Substitutions in a minibinder against thiamine phosphate synthase

The target is thiamine phosphate synthase from Eubacteriales, an enzyme of vitamin B1 biosynthesis. The site spans helices and loops, where hydrophobic side chains lie among several arginines.

Target sequence: MTMSTFKHIAISNRHLCGVPLPEQLRHLRGPVDMLILREKDLSPDRYRQLALRAQPVCQETGIQLICHTFVQIAEEIGCRSIHLPFPQFWKQRKTLGPFSTVGVSVHSIEEALRAQQAGANYVIASNIFATSCKEGLPGRGLSFLREMCRQTSLSVYALGGITDQNEGFIRQTGADGACRMSDYMR

Starting binder sequence: NDEDDDDFRGFSPEIRAEKRAIQAKMMALENDFFDRAIVILKAVGKQAKAEGLSKAETAALAKESLRPLEEEFDAGWEALHKEVKEVEAR

The 90-residue binder has an acidic N-terminal loop followed by two helices. Helix 1 faces target Arg14, His15, Arg46 and Gln49, while helix 2 lies along target Leu16 to Pro20. All structures and binding effects described here are computed, and none has been tested by experiment.

Against the target, E78K makes for a better predicted binder. Position 78 of helix 2 rests against target Val19 as either glutamate or lysine, and binder Ile38 gains a contact with target Gln49. The local contacts do not explain why the charge reversal helps. This variant becomes the running best.

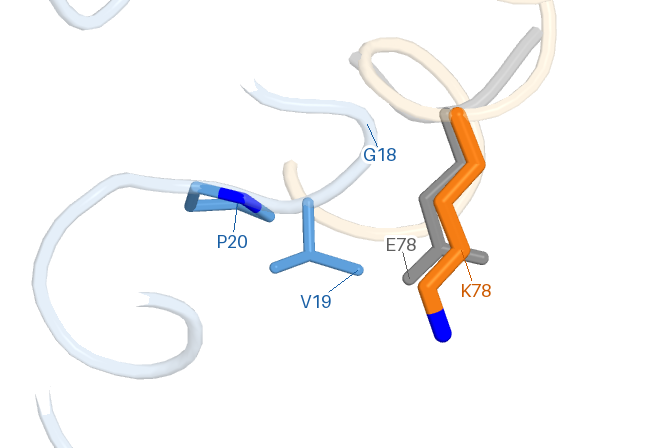
E78K beside target Gly18, Val19 and Pro20, with the old side chain gray, the new one orange and target residues blue. Dashes in these pictures mark polar contacts in a single prediction; only those that persist from model to model count as bonds in the text.

Introducing A37E/F73M brings a predicted improvement in binding. In helix 1, Ala37 has no stable contact, whereas the longer glutamate hydrogen-bonds to target Gln49. In helix 2, flexible methionine takes over the packing of phenylalanine against target Pro20. Binder Asp7 also gains a salt bridge to target Arg186, and binder Asn31 loses its hydrogen bond to target Arg46. Either substitution could be responsible, and both are carried forward.

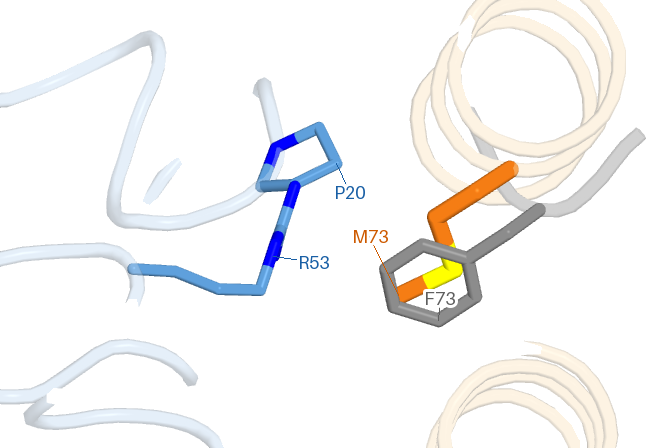
F73M with target Pro20 and Arg53.

F34A/D35N is expected to leave the binder holding the target less tightly. Phe34 of helix 1 lies across target Arg46, Gln49 and Leu50, but alanine reaches only Arg46. Neutral Asn35 only grazes that arginine, with which Asp35 forms a salt bridge. Lost packing and lost charge pairing may both contribute, and the running best stands.

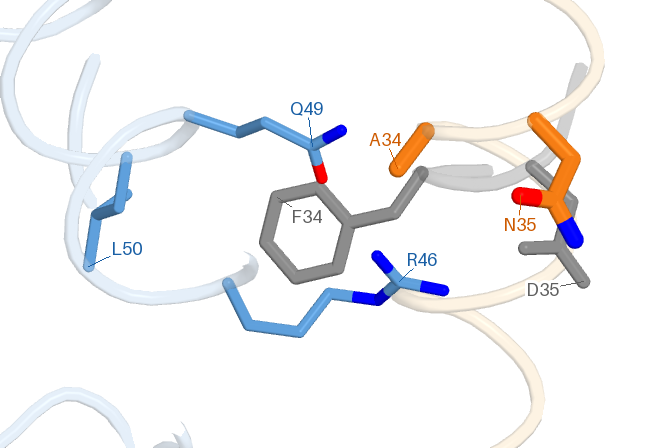
F34A/D35N with target Arg46, Gln49 and Leu50.

With D2Y/E37Y introduced, the modeled affinity falls. Tyr2 in the binder loop meets target Arg38, whereas aspartate only brushes target Asn127. Tyr37, however, gives up the hydrogen bond to target Gln49 and finds no replacement. Binder Phe34 loses some of its contacts, and the salt bridge from binder Glu70 to target Arg53 disappears. These losses appear to outweigh the new loop contact, and neither substitution is kept.

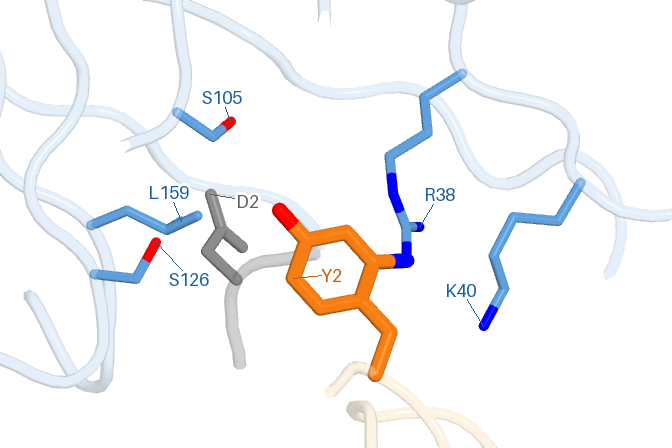
D2Y with target Arg38, Lys40 and Leu159, the old binder overlaid on the new pose.

The computed binding outlook for E70W is strongly negative. In helix 2, tryptophan trades the salt bridge to target Arg53 for packing against that arginine and target Pro20, while binder Phe34 loses touch with target Leu50. The large ring may sit poorly here and disturb the neighboring packing, so Glu70 stays.

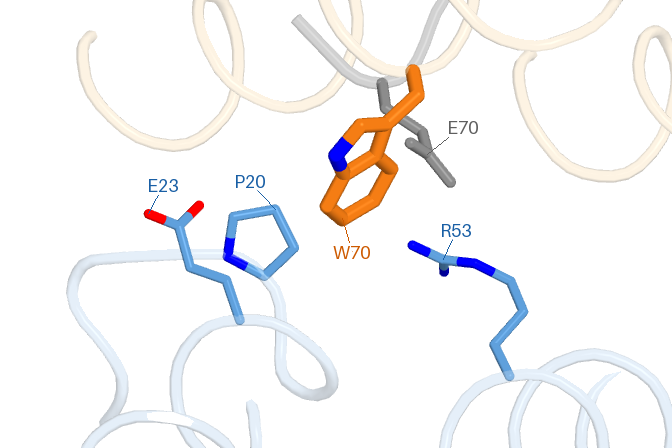
E70W with target Pro20, Glu23 and Arg53.

For the D2N variant, the predicted affinity holds steady. Aspartate and asparagine alike make only glancing contact with target Asn127, suggesting that charge matters little at this loop position. The running best is unchanged.

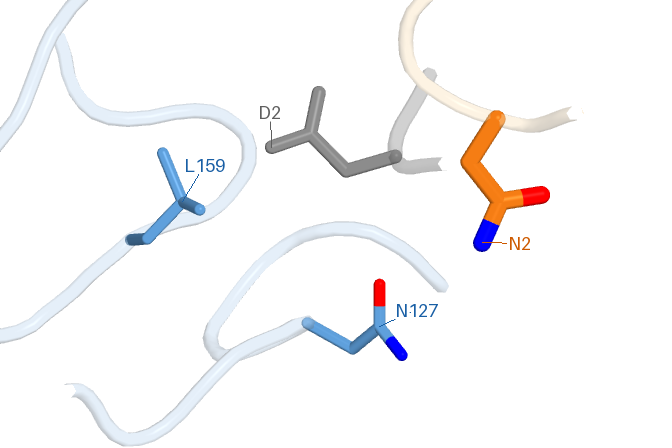
D2N with target Asn127 and Leu159.

Against the target, M73G makes for a worse binder in the models. Glycine has no side chain to cover target Pro20, and binder Asp7 also loses its salt bridge to target Arg186. The lost packing is a plausible cause, as is the tendency of glycine to destabilize helices. Met73 is retained.

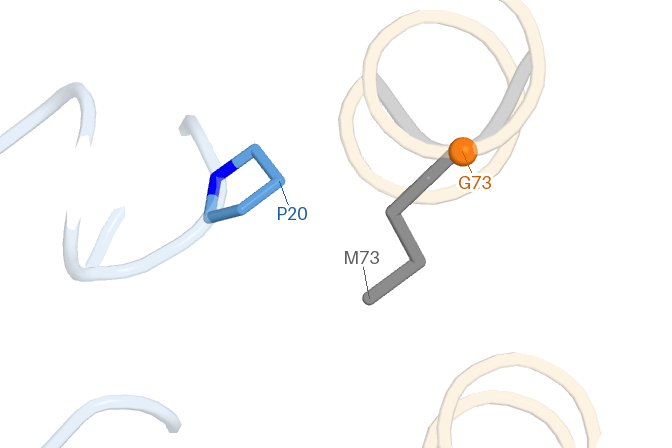
M73G with target Pro20.

Introducing D4H/I38K gives no appreciable shift in predicted binding. In the loop, histidine loses the marginal contact of Asp4 with target Met181. In helix 1, Lys38 touches target Gln49 as isoleucine does and adds a salt bridge to target Asp45, but it also approaches the positive charge of target Arg46. Binder Glu70 loses its pairing with target Arg53. Gains and losses may cancel, and the variant is set aside.

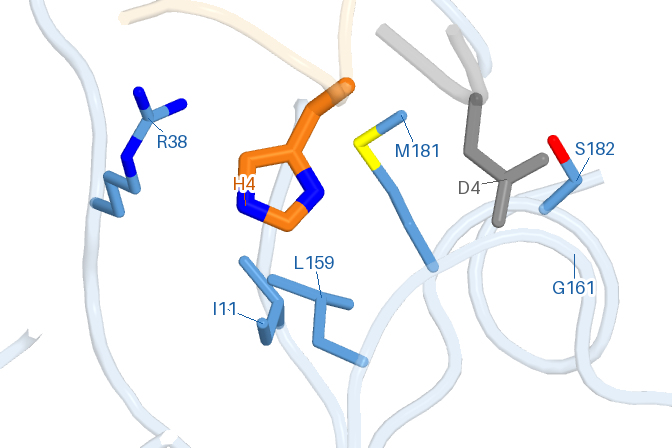
D4H with target Arg38, Met181 and Ser182.

N31Y/I38Y is predicted to leave the binder holding the target far less tightly. The binder shifts, and Tyr31 lies against target Asn166 and Phe169, whereas Asn31 skims target Arg46. Tyr38 loses the contact of isoleucine with target Gln49, and binder Phe34 no longer packs against target Arg46. The added bulk on helix 1 seems incompatible with the original placement, though neither tyrosine can be singled out. Both are dropped.

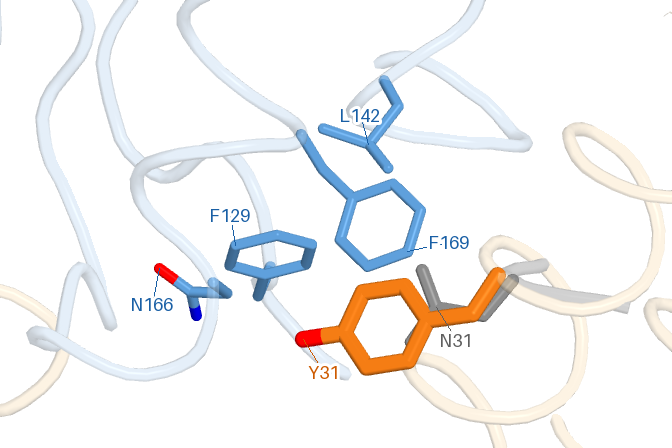
N31Y with target Phe129, Asn166 and Phe169, the old binder overlaid on the new pose.

With E30D/E37F introduced, the computed affinity falls sharply. The binder cannot be placed reliably, so its new contacts are unknown. In the running best, Glu30 of helix 1 lies along target Arg14 and forms a salt bridge with it, while Glu37 hydrogen-bonds to target Gln49. Aspartate may be too short for the first role, and a phenyl ring cannot fill the second. Both glutamates stay.

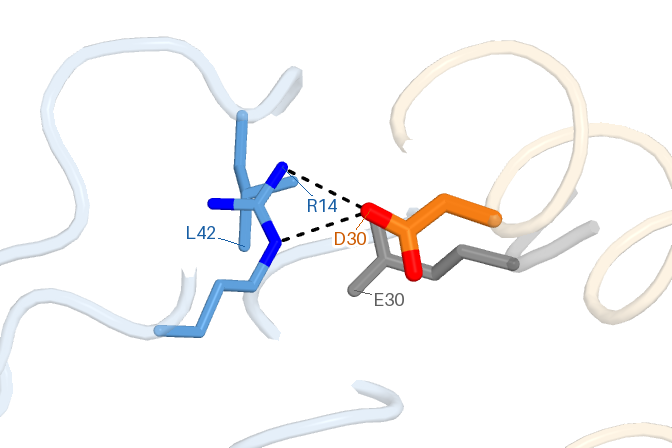
E30D with target Arg14 and Leu42.

The predicted binding outlook for E3F is neutral. Glu3 in the binder loop has no persistent partner, while phenylalanine settles among target Ile11, Arg38, His83, Ile124 and Leu159. The contacts do not explain why this largely hydrophobic packing brings no benefit, and the substitution is not adopted.

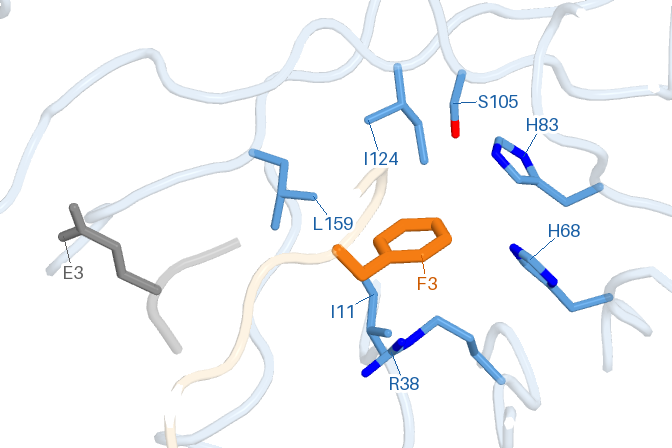
E3F with target Ile11, Arg38, His83, Ile124 and Leu159, the old binder overlaid on the new pose.

For the D7F/D74T variant, the modeled affinity improves. In the loop, Phe7 gives up the salt bridge to target Arg186 but covers target His15 as well as Leu16. In helix 2, Thr74 stays against target Pro20 and hydrogen-bonds to target Glu23, presumably relieving the repulsion between that glutamate and Asp74. Binder Asp6 also engages target Leu16 and Arg186, and binder Gln23 gains a hydrogen bond to target His15. The two contributions cannot be separated, and the pair joins the running best.

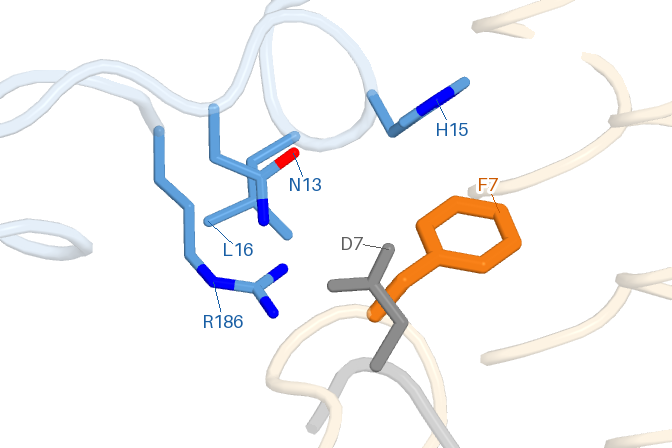
D7F with target Asn13, His15, Leu16 and Arg186.

Against the target, D6L/E70N makes for an essentially unchanged binder in the predictions. Leu6 preserves the loop contacts with target Leu16, Met181 and Arg186 but loses a hydrogen bond to target Ser182. Asn70 scarcely reaches target Arg53. Unless leucine compensates, the Glu70 salt bridge is dispensable, which points to bulk as the problem with E70W. The running best stands.

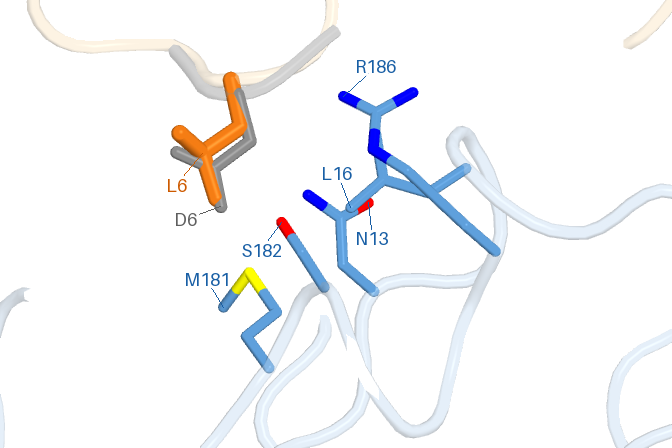
D6L with target Leu16, Met181, Ser182 and Arg186.

Introducing H81F produces no clear shift in computed binding. His81 of helix 2 touches target Cys17 and Gly18 and hydrogen-bonds to the Cys17 backbone. Phenylalanine loses that bond but extends the packing to target Leu16, so either ring appears to serve. Histidine is kept.

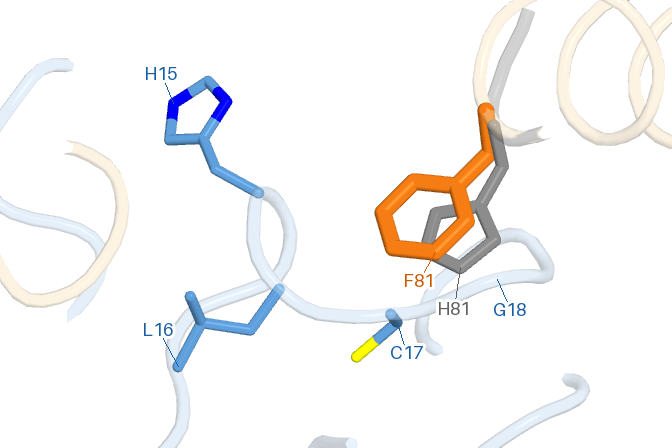
H81F with target Leu16, Cys17 and Gly18.

D6N/H81E is expected to leave the binder holding the target much less tightly. The binder moves, and Asn6 retains only a faint contact with target Arg186, losing Leu16, Met181 and Ser182. Glu81 leaves target Cys17 and Gly18 altogether. Because position 6 tolerates uncharged leucine, replacing the ring at 81 with a carboxylate is the likelier cause, although this variant does not isolate it. Neither substitution is kept.

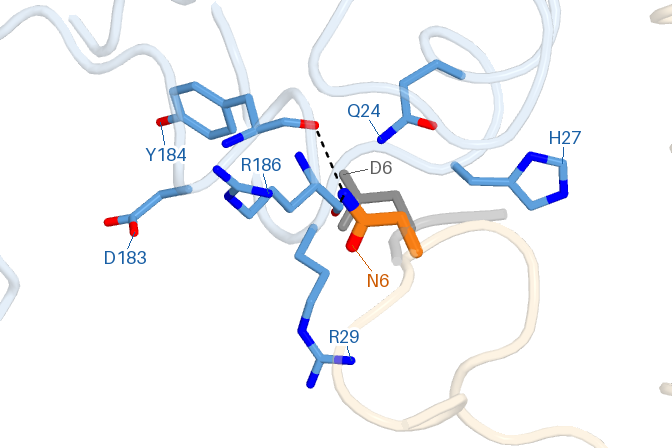
D6N with target Asp183, Tyr184 and Arg186, the old binder overlaid on the new pose.

With F7W/F34V introduced, the predicted affinity falls. Trp7 covers target His15 and Leu16 as phenylalanine does. Val34 still touches target Arg46 and Gln49, but its backbone hydrogen bond to Gln49 is gone, as are the contacts of binder Glu37 and Ile38 with that residue. Together with F34A/D35N, this suggests that a smaller residue at 34 seats helix 1 less well, though both variants carry a second change. The running best is retained.

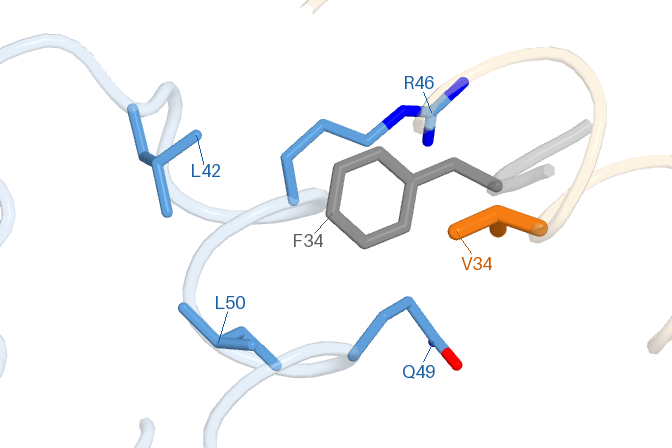
F34V with target Leu42, Arg46, Gln49 and Leu50.

The best design overall carries D7F/A37E/F73M/D74T/E78K and is predicted to bind far better than the starting design, with a confidently modeled interface.

Final binder sequence: NDEDDDFFRGFSPEIRAEKRAIQAKMMALENDFFDREIVILKAVGKQAKAEGLSKAETAALAKESLRPLEEEMTAGWKALHKEVKEVEAR

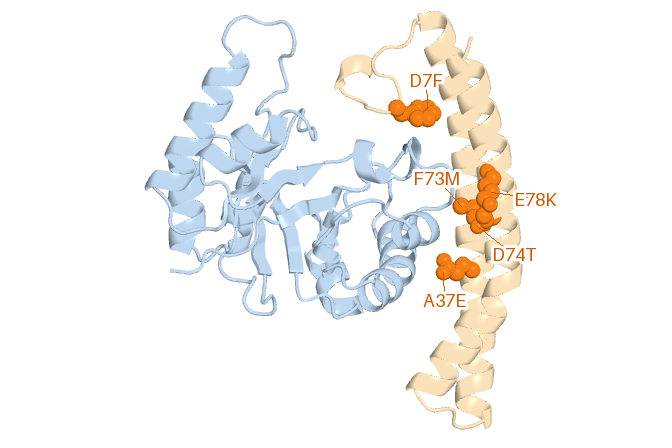
The final complex, with the target pale blue, the binder pale orange and side chains that differ from the start as orange spheres.

On helix 1, the predictions favor an aromatic Phe34 against target Arg46 and Gln49, flanked by acidic residues: Glu30 for target Arg14, Asp35 for Arg46 and Glu37 for Gln49. On helix 2, they favor a hydrophobic residue at 73 over target Pro20, a neutral hydrogen-bonding residue at 74 near target Glu23, lysine over glutamate at 78, and a ring at 81 against target Cys17 and Gly18. Binder Trp77, never varied, packs against this same target loop and hydrogen-bonds to its backbone. In the binder loop, the favored design places phenylalanine at 7 against target His15 and Leu16, while the changes at 2 to 4 offer no predicted gain. With the caution that many were tested in pairs, the changes to avoid are bulky aromatics at 31, 37, 38 and 70, smaller side chains at 30 and 34, loss of the charge at 35, glycine at 73 and an acid at 81.